# Reading the interface between a minibinder and a transposase

The target is a transposase from Actinomycetota.

Target sequence: MTADVAFQVLDVTPERYAVAPILAAEIGITTASDEPIRAVALRCQVRIEPQRRSYTDEEAAGLLDLFGPRERWAATQHNFLWLHATAMVPGFVGTTRVTLPLPCTYDVEVTGSKYFHALRDGAIPLQFLFSGTIFDAGQHTLRVRQVSWQCEDSFDMPVTVWRDLVAQHYPDSGWVRMSHDTIAALCSFKSARGLLSVDDAIGELLTGAGQPTLCTNGSHREHP

Starting binder sequence: SSEDELVEELVSKIKDLLEKKGYKPIVVSLKMEDTGRTEVFVNVIGVESEDVIDKLKKEVFELIKANPLLKKLAVSYNFQIAQ

Folding the sequences together gives this model.
Amino acid sequence: MTADVAFQVLDVTPERYAVAPILAAEIGITTASDEPIRAVALRCQVRIEPQRRSYTDEEAAGLLDLFGPRERWAATQHNFLWLHATAMVPGFVGTTRVTLPLPCTYDVEVTGSKYFHALRDGAIPLQFLFSGTIFDAGQHTLRVRQVSWQCEDSFDMPVTVWRDLVAQHYPDSGWVRMSHDTIAALCSFKSARGLLSVDDAIGELLTGAGQPTLCTNGSHREHP
Amino acid sequence: SSEDELVEELVSKIKDLLEKKGYKPIVVSLKMEDTGRTEVFVNVIGVESEDVIDKLKKEVFELIKANPLLKKLAVSYNFQIAQ
Repeated sequence: MTADVAFQVLDVTPERYAVAPILAAEIGITTASDEPIRAVALRCQVRIEPQRRSYTDEEAAGLLDLFGPRERWAATQHNFLWLHATAMVPGFVGTTRVTLPLPCTYDVEVTGSKYFHALRDGAIPLQFLFSGTIFDAGQHTLRVRQVSWQCEDSFDMPVTVWRDLVAQHYPDSGWVRMSHDTIAALCSFKSARGLLSVDDAIGELLTGAGQPTLCTNGSHREHP
Repeated sequence: SSEDELVEELVSKIKDLLEKKGYKPIVVSLKMEDTGRTEVFVNVIGVESEDVIDKLKKEVFELIKANPLLKKLAVSYNFQIAQ
């Protein structure tokens, strides 16, 4: 019917003290009522909205795997689910903040990773769709109601936030954009030789071409 | 189960650490059926500064790293500065 609790995404930053890659979303929660809220069992879908920004020709080339050529984007460039998140919100009156953890370790994020790594600059357009259960204070009863389906917020997350998260958790690795045909060829090469990763496949190719490989030691090449 | 006992021990250690520092933490765990992981939520209000938040997170993280269920745990922090 009506939303009497509002949600706002205030910021998104990498969590430094986590075992796996997690972004911390700071969520502002406001109610117009002066009645105490005892708790909120908060759930959130976070979606990527690719149509909310522009792309350079270089970025568009990196998005071919996801959306095809630009000419087809009106038919192919849709919002897609990135991840689900939950938080327990302690009781409050009026306004509070909660940190909503965005776990980036789920396999469903593979599509999200491809999107993020195709971007050179600017922001990643996100939509947060909130749901869950609100537990209100009553004089003698606990009242239970649902977060309104209308509760959502958009947030443009800087591409650098994602890069910082990746650098924090994978410091000795990098990302390379390749044509779809090149990726397919590398995957075929990898499979034919029983290799565990594309990195191993590239290492073998470099060795076969007479290049010194430094894949595990990764420092630099000093030969003339 | 022994996994439940290890999670309860971790929750208790986090709670004890924060209470000894003068805070009134809320620490809860929730097992996520779709991933099989246990989420541990750590809520602390009335923290003095962002520098103190960083220090508290470091100390809590050391407890998490020492827990045998490390691969099955996810932890999130809701630390709020005093208003």

Every structure and every effect on binding described here comes from computational prediction, not from measurement.

## The binder's strands and second helix

Briefly, what does V28Q+A74I in the binder do to binding? It is predicted to improve it greatly, and this mutant becomes the working design. On the binder's third strand, A74 has no steady partner, whereas I74 nestles against target I22, P101 and P103. Binder position 28 only grazes target M88 with either side chain, and binder E39 gains a hydrogen bond to target T86. Filling a hydrophobic patch with isoleucine is the likeliest explanation, though this mutant does not separate the swaps.

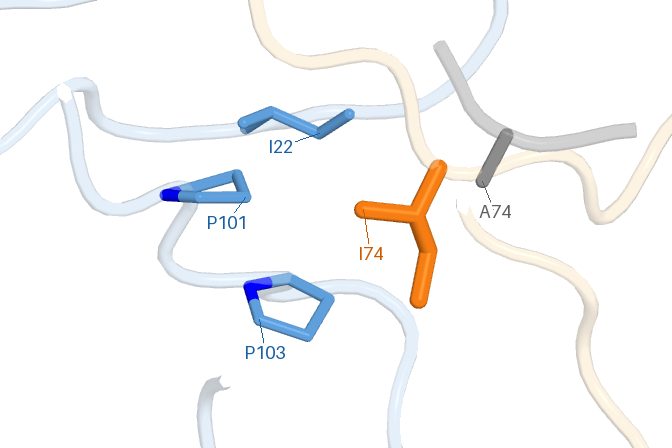
Binder swap A74I beside target I22, P101 and P103, with the old side chain gray, the new one orange and target residues blue. Throughout, dashed lines are the polar contacts of just the one model drawn; the text goes by what most predictions agree on, which may be fewer bonds.

How would binding shift if the binder took on T35V+F61V? It would likely weaken sharply. On the binder's second helix, F61 covers target loop residues Y17, A18 and V19, while valine reaches only Y17. Binder D54 also loses its hydrogen bond to that tyrosine. Binder position 35 has no lasting contact before or after, so suspicion falls on the missing ring.

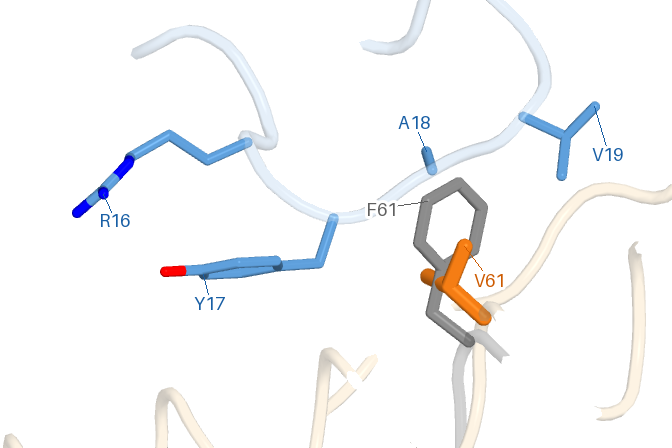
Binder swap F61V beside target R16, Y17, A18 and V19.

Is Y77A+N78D likely to harm binding? Yes, severely, according to the prediction. Binder Y77 lies against target E15 and Y17 and hydrogen-bonds to the backbone of target Y17 and T99, while binder N78 rests on target V98. The mutant cannot be placed reliably on the target, so its contacts are unknown. Losing the ring and adding a charge could each unsettle the third strand.

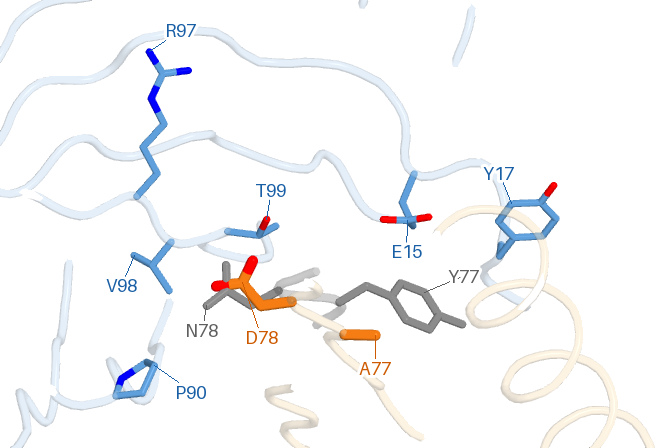
Binder swaps Y77A+N78D with target E15, Y17, P90, R97, V98 and T99.

Imagine a binder that differs from the working design only by M32D+R37L. How would its affinity compare? It is predicted to be much lower. On the binder's first strand, M32 touches target T86, a contact that the shorter, charged aspartate gives up. On the second strand, binder R37 brushes target A20 and P103, and leucine finds no steady partner. These modest losses do not fully explain so large a drop.

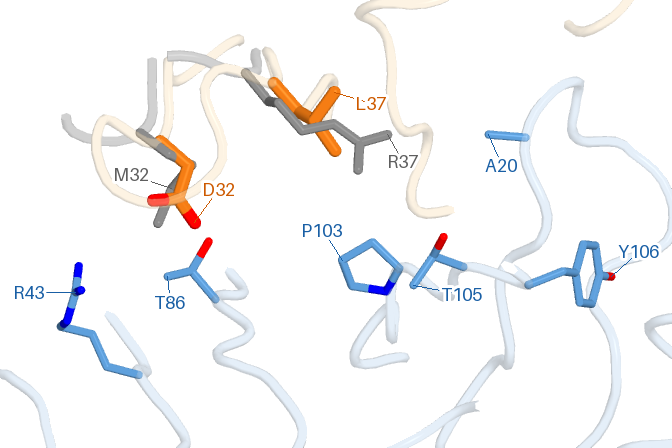
Binder swaps M32D+R37L with target residues including A20, T86 and P103.

## The target loop around Y17

In short, what does F61V+Y77A do to binding? It is expected to impair it greatly. Binder F61 and Y77 both lean on target Y17, one from the helix and one from the strand. With small side chains in their place, no dependable bound arrangement emerges, which suggests that the target loop needs broad aromatic cover.

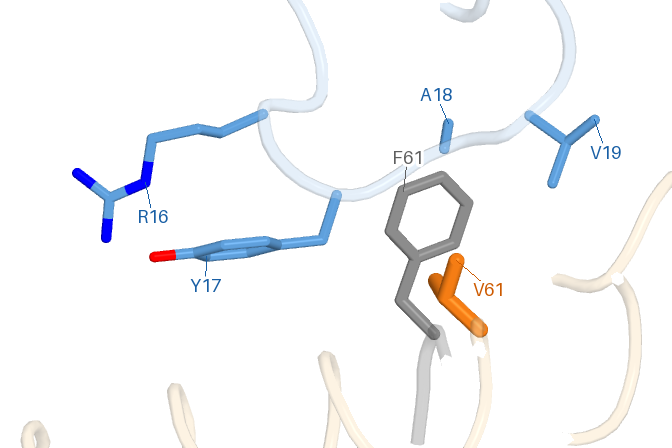
Binder swap F61V with target R16, Y17, A18 and V19.

How would binding shift with F61Y+Y77W? It would probably weaken a great deal. Binder Y61 keeps the contacts with target Y17, A18 and V19 and adds hydrogen bonds to the backbone of the latter two. Binder W77 still meets target E15 and Y17 but lacks the hydrogen bonds to the backbone of target Y17 and T99. The bulkier tryptophan may disturb the strand's alignment, although either swap could contribute.

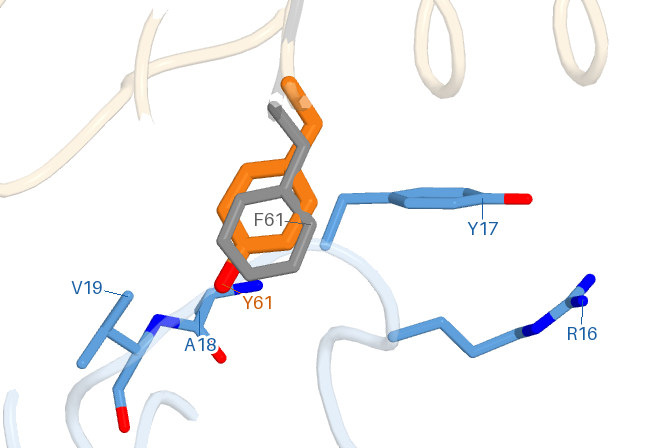
Binder swap F61Y beside target R16, Y17, A18 and V19.

Is K57H+Q80D likely to be harmful to binding? Yes, probably very harmful. Binder K57 forms a salt bridge with target E15 and lies along target Y17, while binder Q80 hydrogen-bonds to the backbone of target R97. The mutant has no trustworthy placement, so only chemistry can suggest a reason: histidine is mostly uncharged, and aspartate is shorter than glutamine and lacks its hydrogen-bond donor.

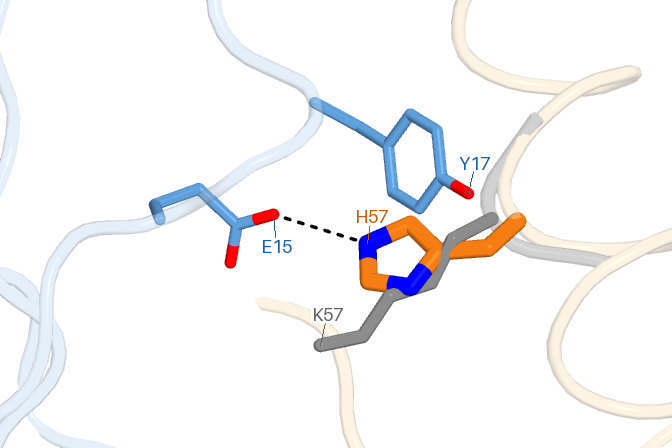
Binder swap K57H beside target E15 and Y17.

Suppose L70A is the only difference from the working design. How would affinity compare? It is predicted to be higher, and the swap is carried forward. In a binder loop, L70 has no stable contact with the target, yet the smaller A70 settles against target V19, as does binder K71. Trimming the side chain may let the two loops approach more closely.

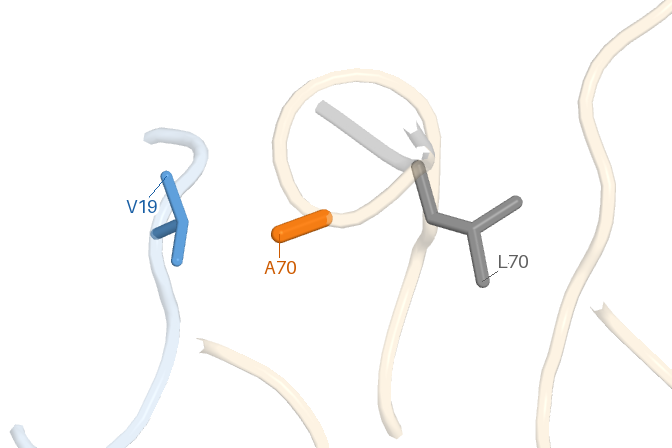
Binder swap L70A near target V19, with the old binder laid onto the new pose.

## The third strand and its neighbors

Briefly, what does N78L do to binding? It is predicted to impair it. Binder L78 keeps the contact with target V98 and also reaches target P90. Elsewhere, binder S76 loses its hydrogen bond to the backbone of target T99, binder K57 its salt bridge with target E15, and binder V75 its contact with target A18. The added hydrophobic contact apparently does not repay these losses.

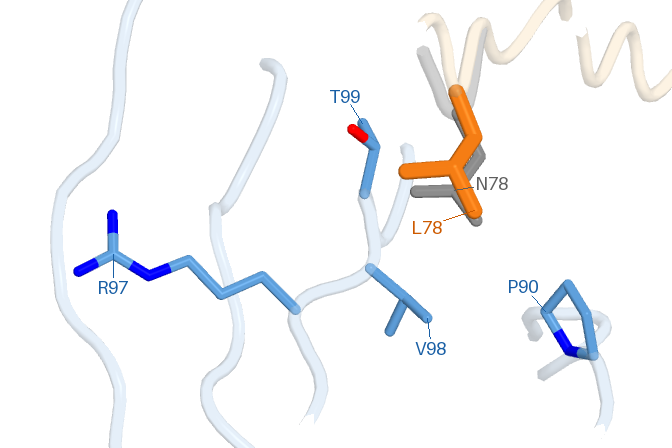
Binder swap N78L with target P90, R97, V98 and T99.

How would binding shift if the binder took on K57T? It would likely weaken. Threonine still touches target Y17 but, being short and neutral, cannot form lysine's salt bridge with target E15. Binder I74 also slips off target I22, and binder V75 off target A18. This single swap suggests that the charge pair helps seat the helix.

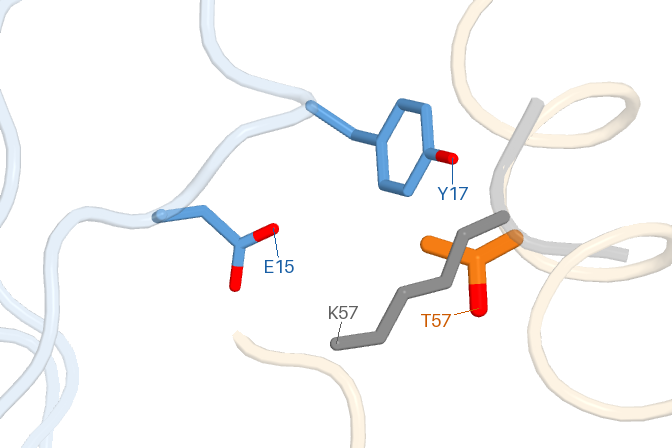
Binder swap K57T beside target E15 and Y17.

Is N78F likely to harm binding? Yes, and the predicted loss is large. Phenylalanine touches target V98 as asparagine does, but binder S76 and Y77 both lose their hydrogen bonds to target T99, and binder V75 leaves target A18. Together with N78L, this suggests that hydrophobic bulk here pries the binder's strand away from the target's, with the larger side chain costing more.

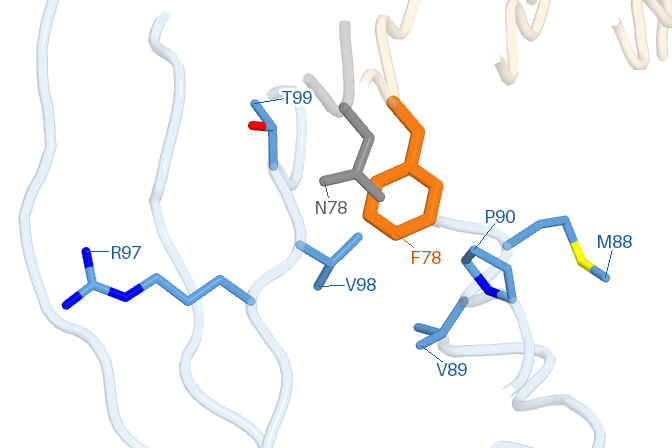
Binder swap N78F with target residues including M88, P90, V98 and T99.

Picture the working design with only I74K changed. How would its affinity compare? It is expected to be far lower. Isoleucine spans target I22, P101 and P103, whereas lysine keeps only P101, and binder V75 again parts from target A18. A flexible, charged side chain seems a poor match for this nonpolar patch, which supports the earlier reading of A74I.

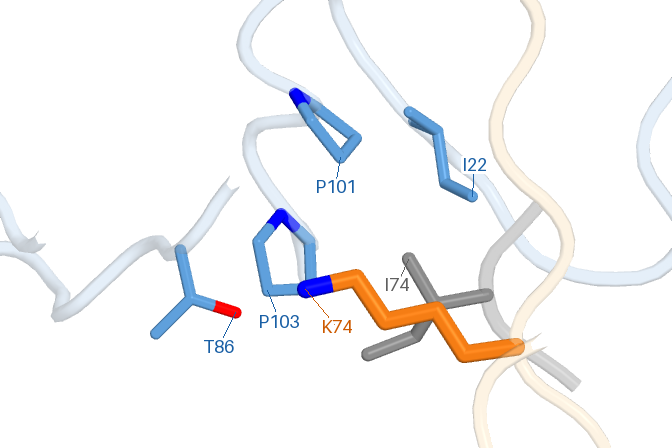
Binder swap I74K with target I22, T86, P101 and P103.

## Around target V19, T86 and T99

In short, what does E48P+K71R do to binding? It has essentially no predicted effect, and the working design stays as it is. Both positions lie in binder loops, and position 48 makes no steady target contact in either form. Binder K71 rests on target V19, while arginine only skims target V19 and A20, so that contact appears dispensable.

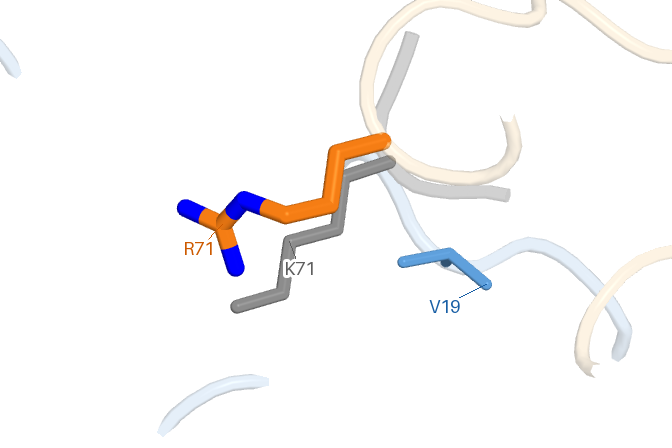
Binder swap K71R beside target V19.

How would binding shift with E39V+F61Y? It would probably strengthen, and both swaps join the working design. On the second strand, binder V39 trades glutamate's hydrogen bond to target T86 for packing against it. Binder L30 now reaches T86 too, and binder M32 meets target H84, though binder K71 leaves target V19. Binder Y61 covers target Y17, A18 and V19 just as phenylalanine does.

Removing a charge beside target T86 may help, but neither swap is tested alone. Since tyrosine is accommodated at binder position 61 here, tryptophan looks the likelier culprit in F61Y+Y77W.

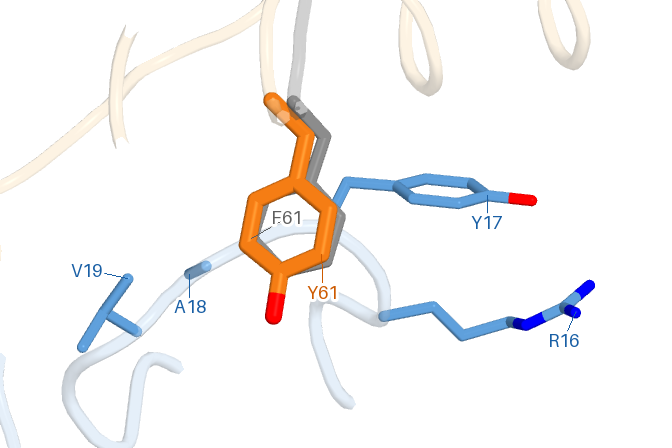
Binder swap F61Y with target R16, Y17, A18 and V19.

Is V39H+L73V likely to be harmful to binding? No, it is likely neutral, and the working design is unchanged. Binder H39 only brushes target T86 and P101, and the contacts of binder L30 with target T86 and binder M32 with target H84 disappear. Binder position 73 grazes target A20 and I22 either way. The extra packing that accompanies valine at binder position 39 therefore seems inessential, unless the swaps offset each other.

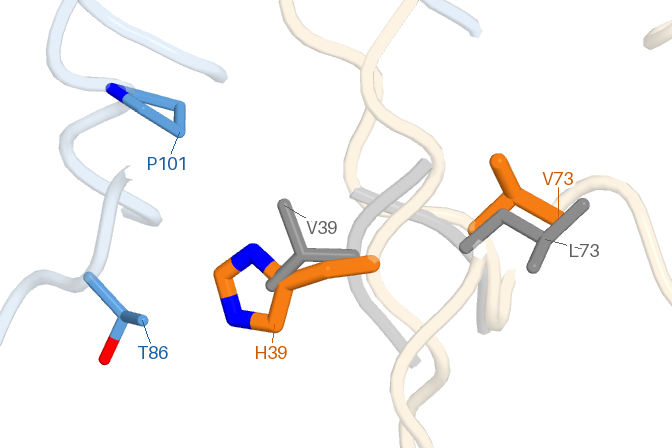
Binder swaps V39H+L73V with target T86 and P101.

Imagine the working design altered only by F41L+N78H. How would its affinity compare? It is computed to be much lower. On the second strand, binder F41 spreads over target T86, A87 and M88, while leucine retains only M88. Binder H78 leaves target V98 for P90 and hydrogen-bonds to the backbone of target R97, while binder N43 and Q80 lose their respective contacts with P90 and R97. Both the lost ring and these displaced contacts may matter.

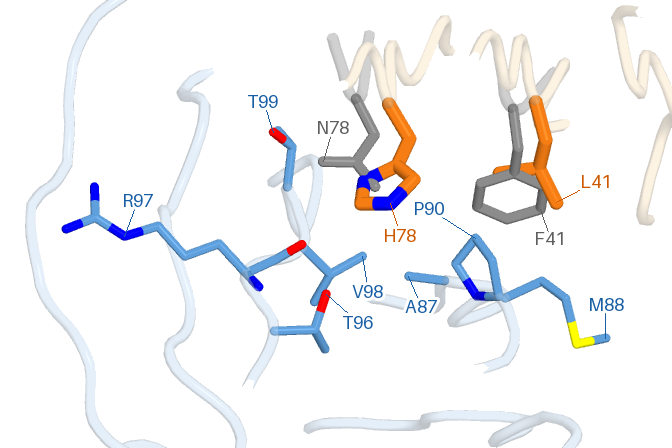
Binder swaps F41L+N78H with target residues including A87, M88, P90, R97 and V98.

Briefly, what does I74Y+Y77S do to binding? It is predicted to impair it greatly. Binder Y74 contacts target A20, I22 and P103 and hydrogen-bonds to the backbone of target C104, but gives up target P101. Binder S77 loses the hold on target E15 and Y17 and scarcely reaches target T99, to which neither it nor binder S76 now hydrogen-bonds. Losing binder Y77 plausibly outweighs the new contacts, though I74Y may carry its own cost.

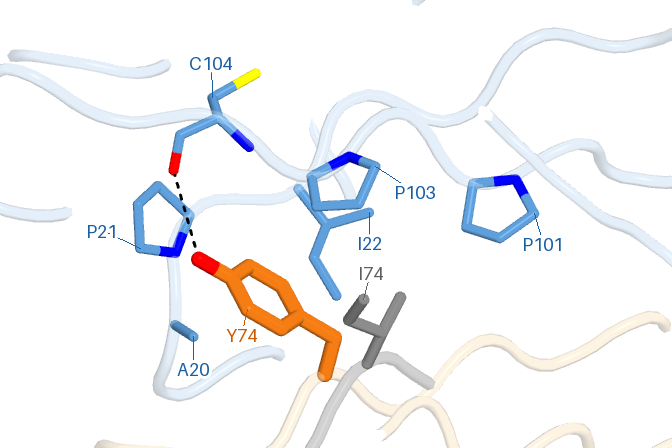
Binder swap I74Y with target A20, P21, I22, P101, P103 and C104.

## The whole interface

The best design of the series carries V28Q+E39V+F61Y+L70A+A74I and is predicted to bind far better than the starting binder.

Its sequence: SSEDELVEELVSKIKDLLEKKGYKPIVQSLKMEDTGRTVVFVNVIGVESEDVIDKLKKEVYELIKANPLAKKLIVSYNFQIAQ

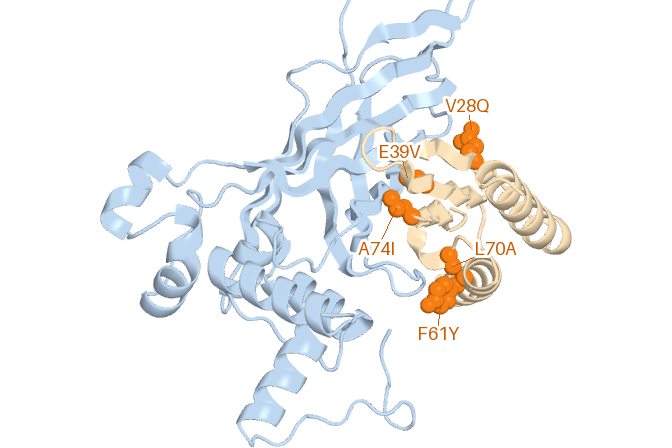
The whole final complex, with the target pale blue, the binder pale orange and the side chains that differ from the start as orange spheres.

The predictions favor a branched hydrophobic side chain at binder position 74, where isoleucine covers target I22, P101 and P103. Against the target loop from E15 to V19, they favor tyrosine or phenylalanine at binder position 61, tyrosine at 77, and lysine at 57 to pair with target E15. Binder D54 pairs with target R16 but is never varied. Nearby, alanine is preferred to leucine at binder position 70.

Along the target's strands, the predictions favor a compact, neutral asparagine at binder position 78, with binder S76, Y77 and Q80 keeping their hydrogen bonds to the backbone of target T99 and R97. The best design also holds binder F41 over target T86 to M88 and has an uncharged residue at binder position 39. The evidence for binder positions 39, 41, 61, 77 and 80 comes only from paired swaps.

The clearest things to avoid in the binder are lysine at 74, hydrophobic bulk at 78 and loss of the positive charge at 57. Every mutant that replaces Y77, or removes the ring at 41 or 61, is also predicted to bind far more weakly. New contacts do not appear to make up for broken hydrogen bonds between the binder's third strand and the target backbone.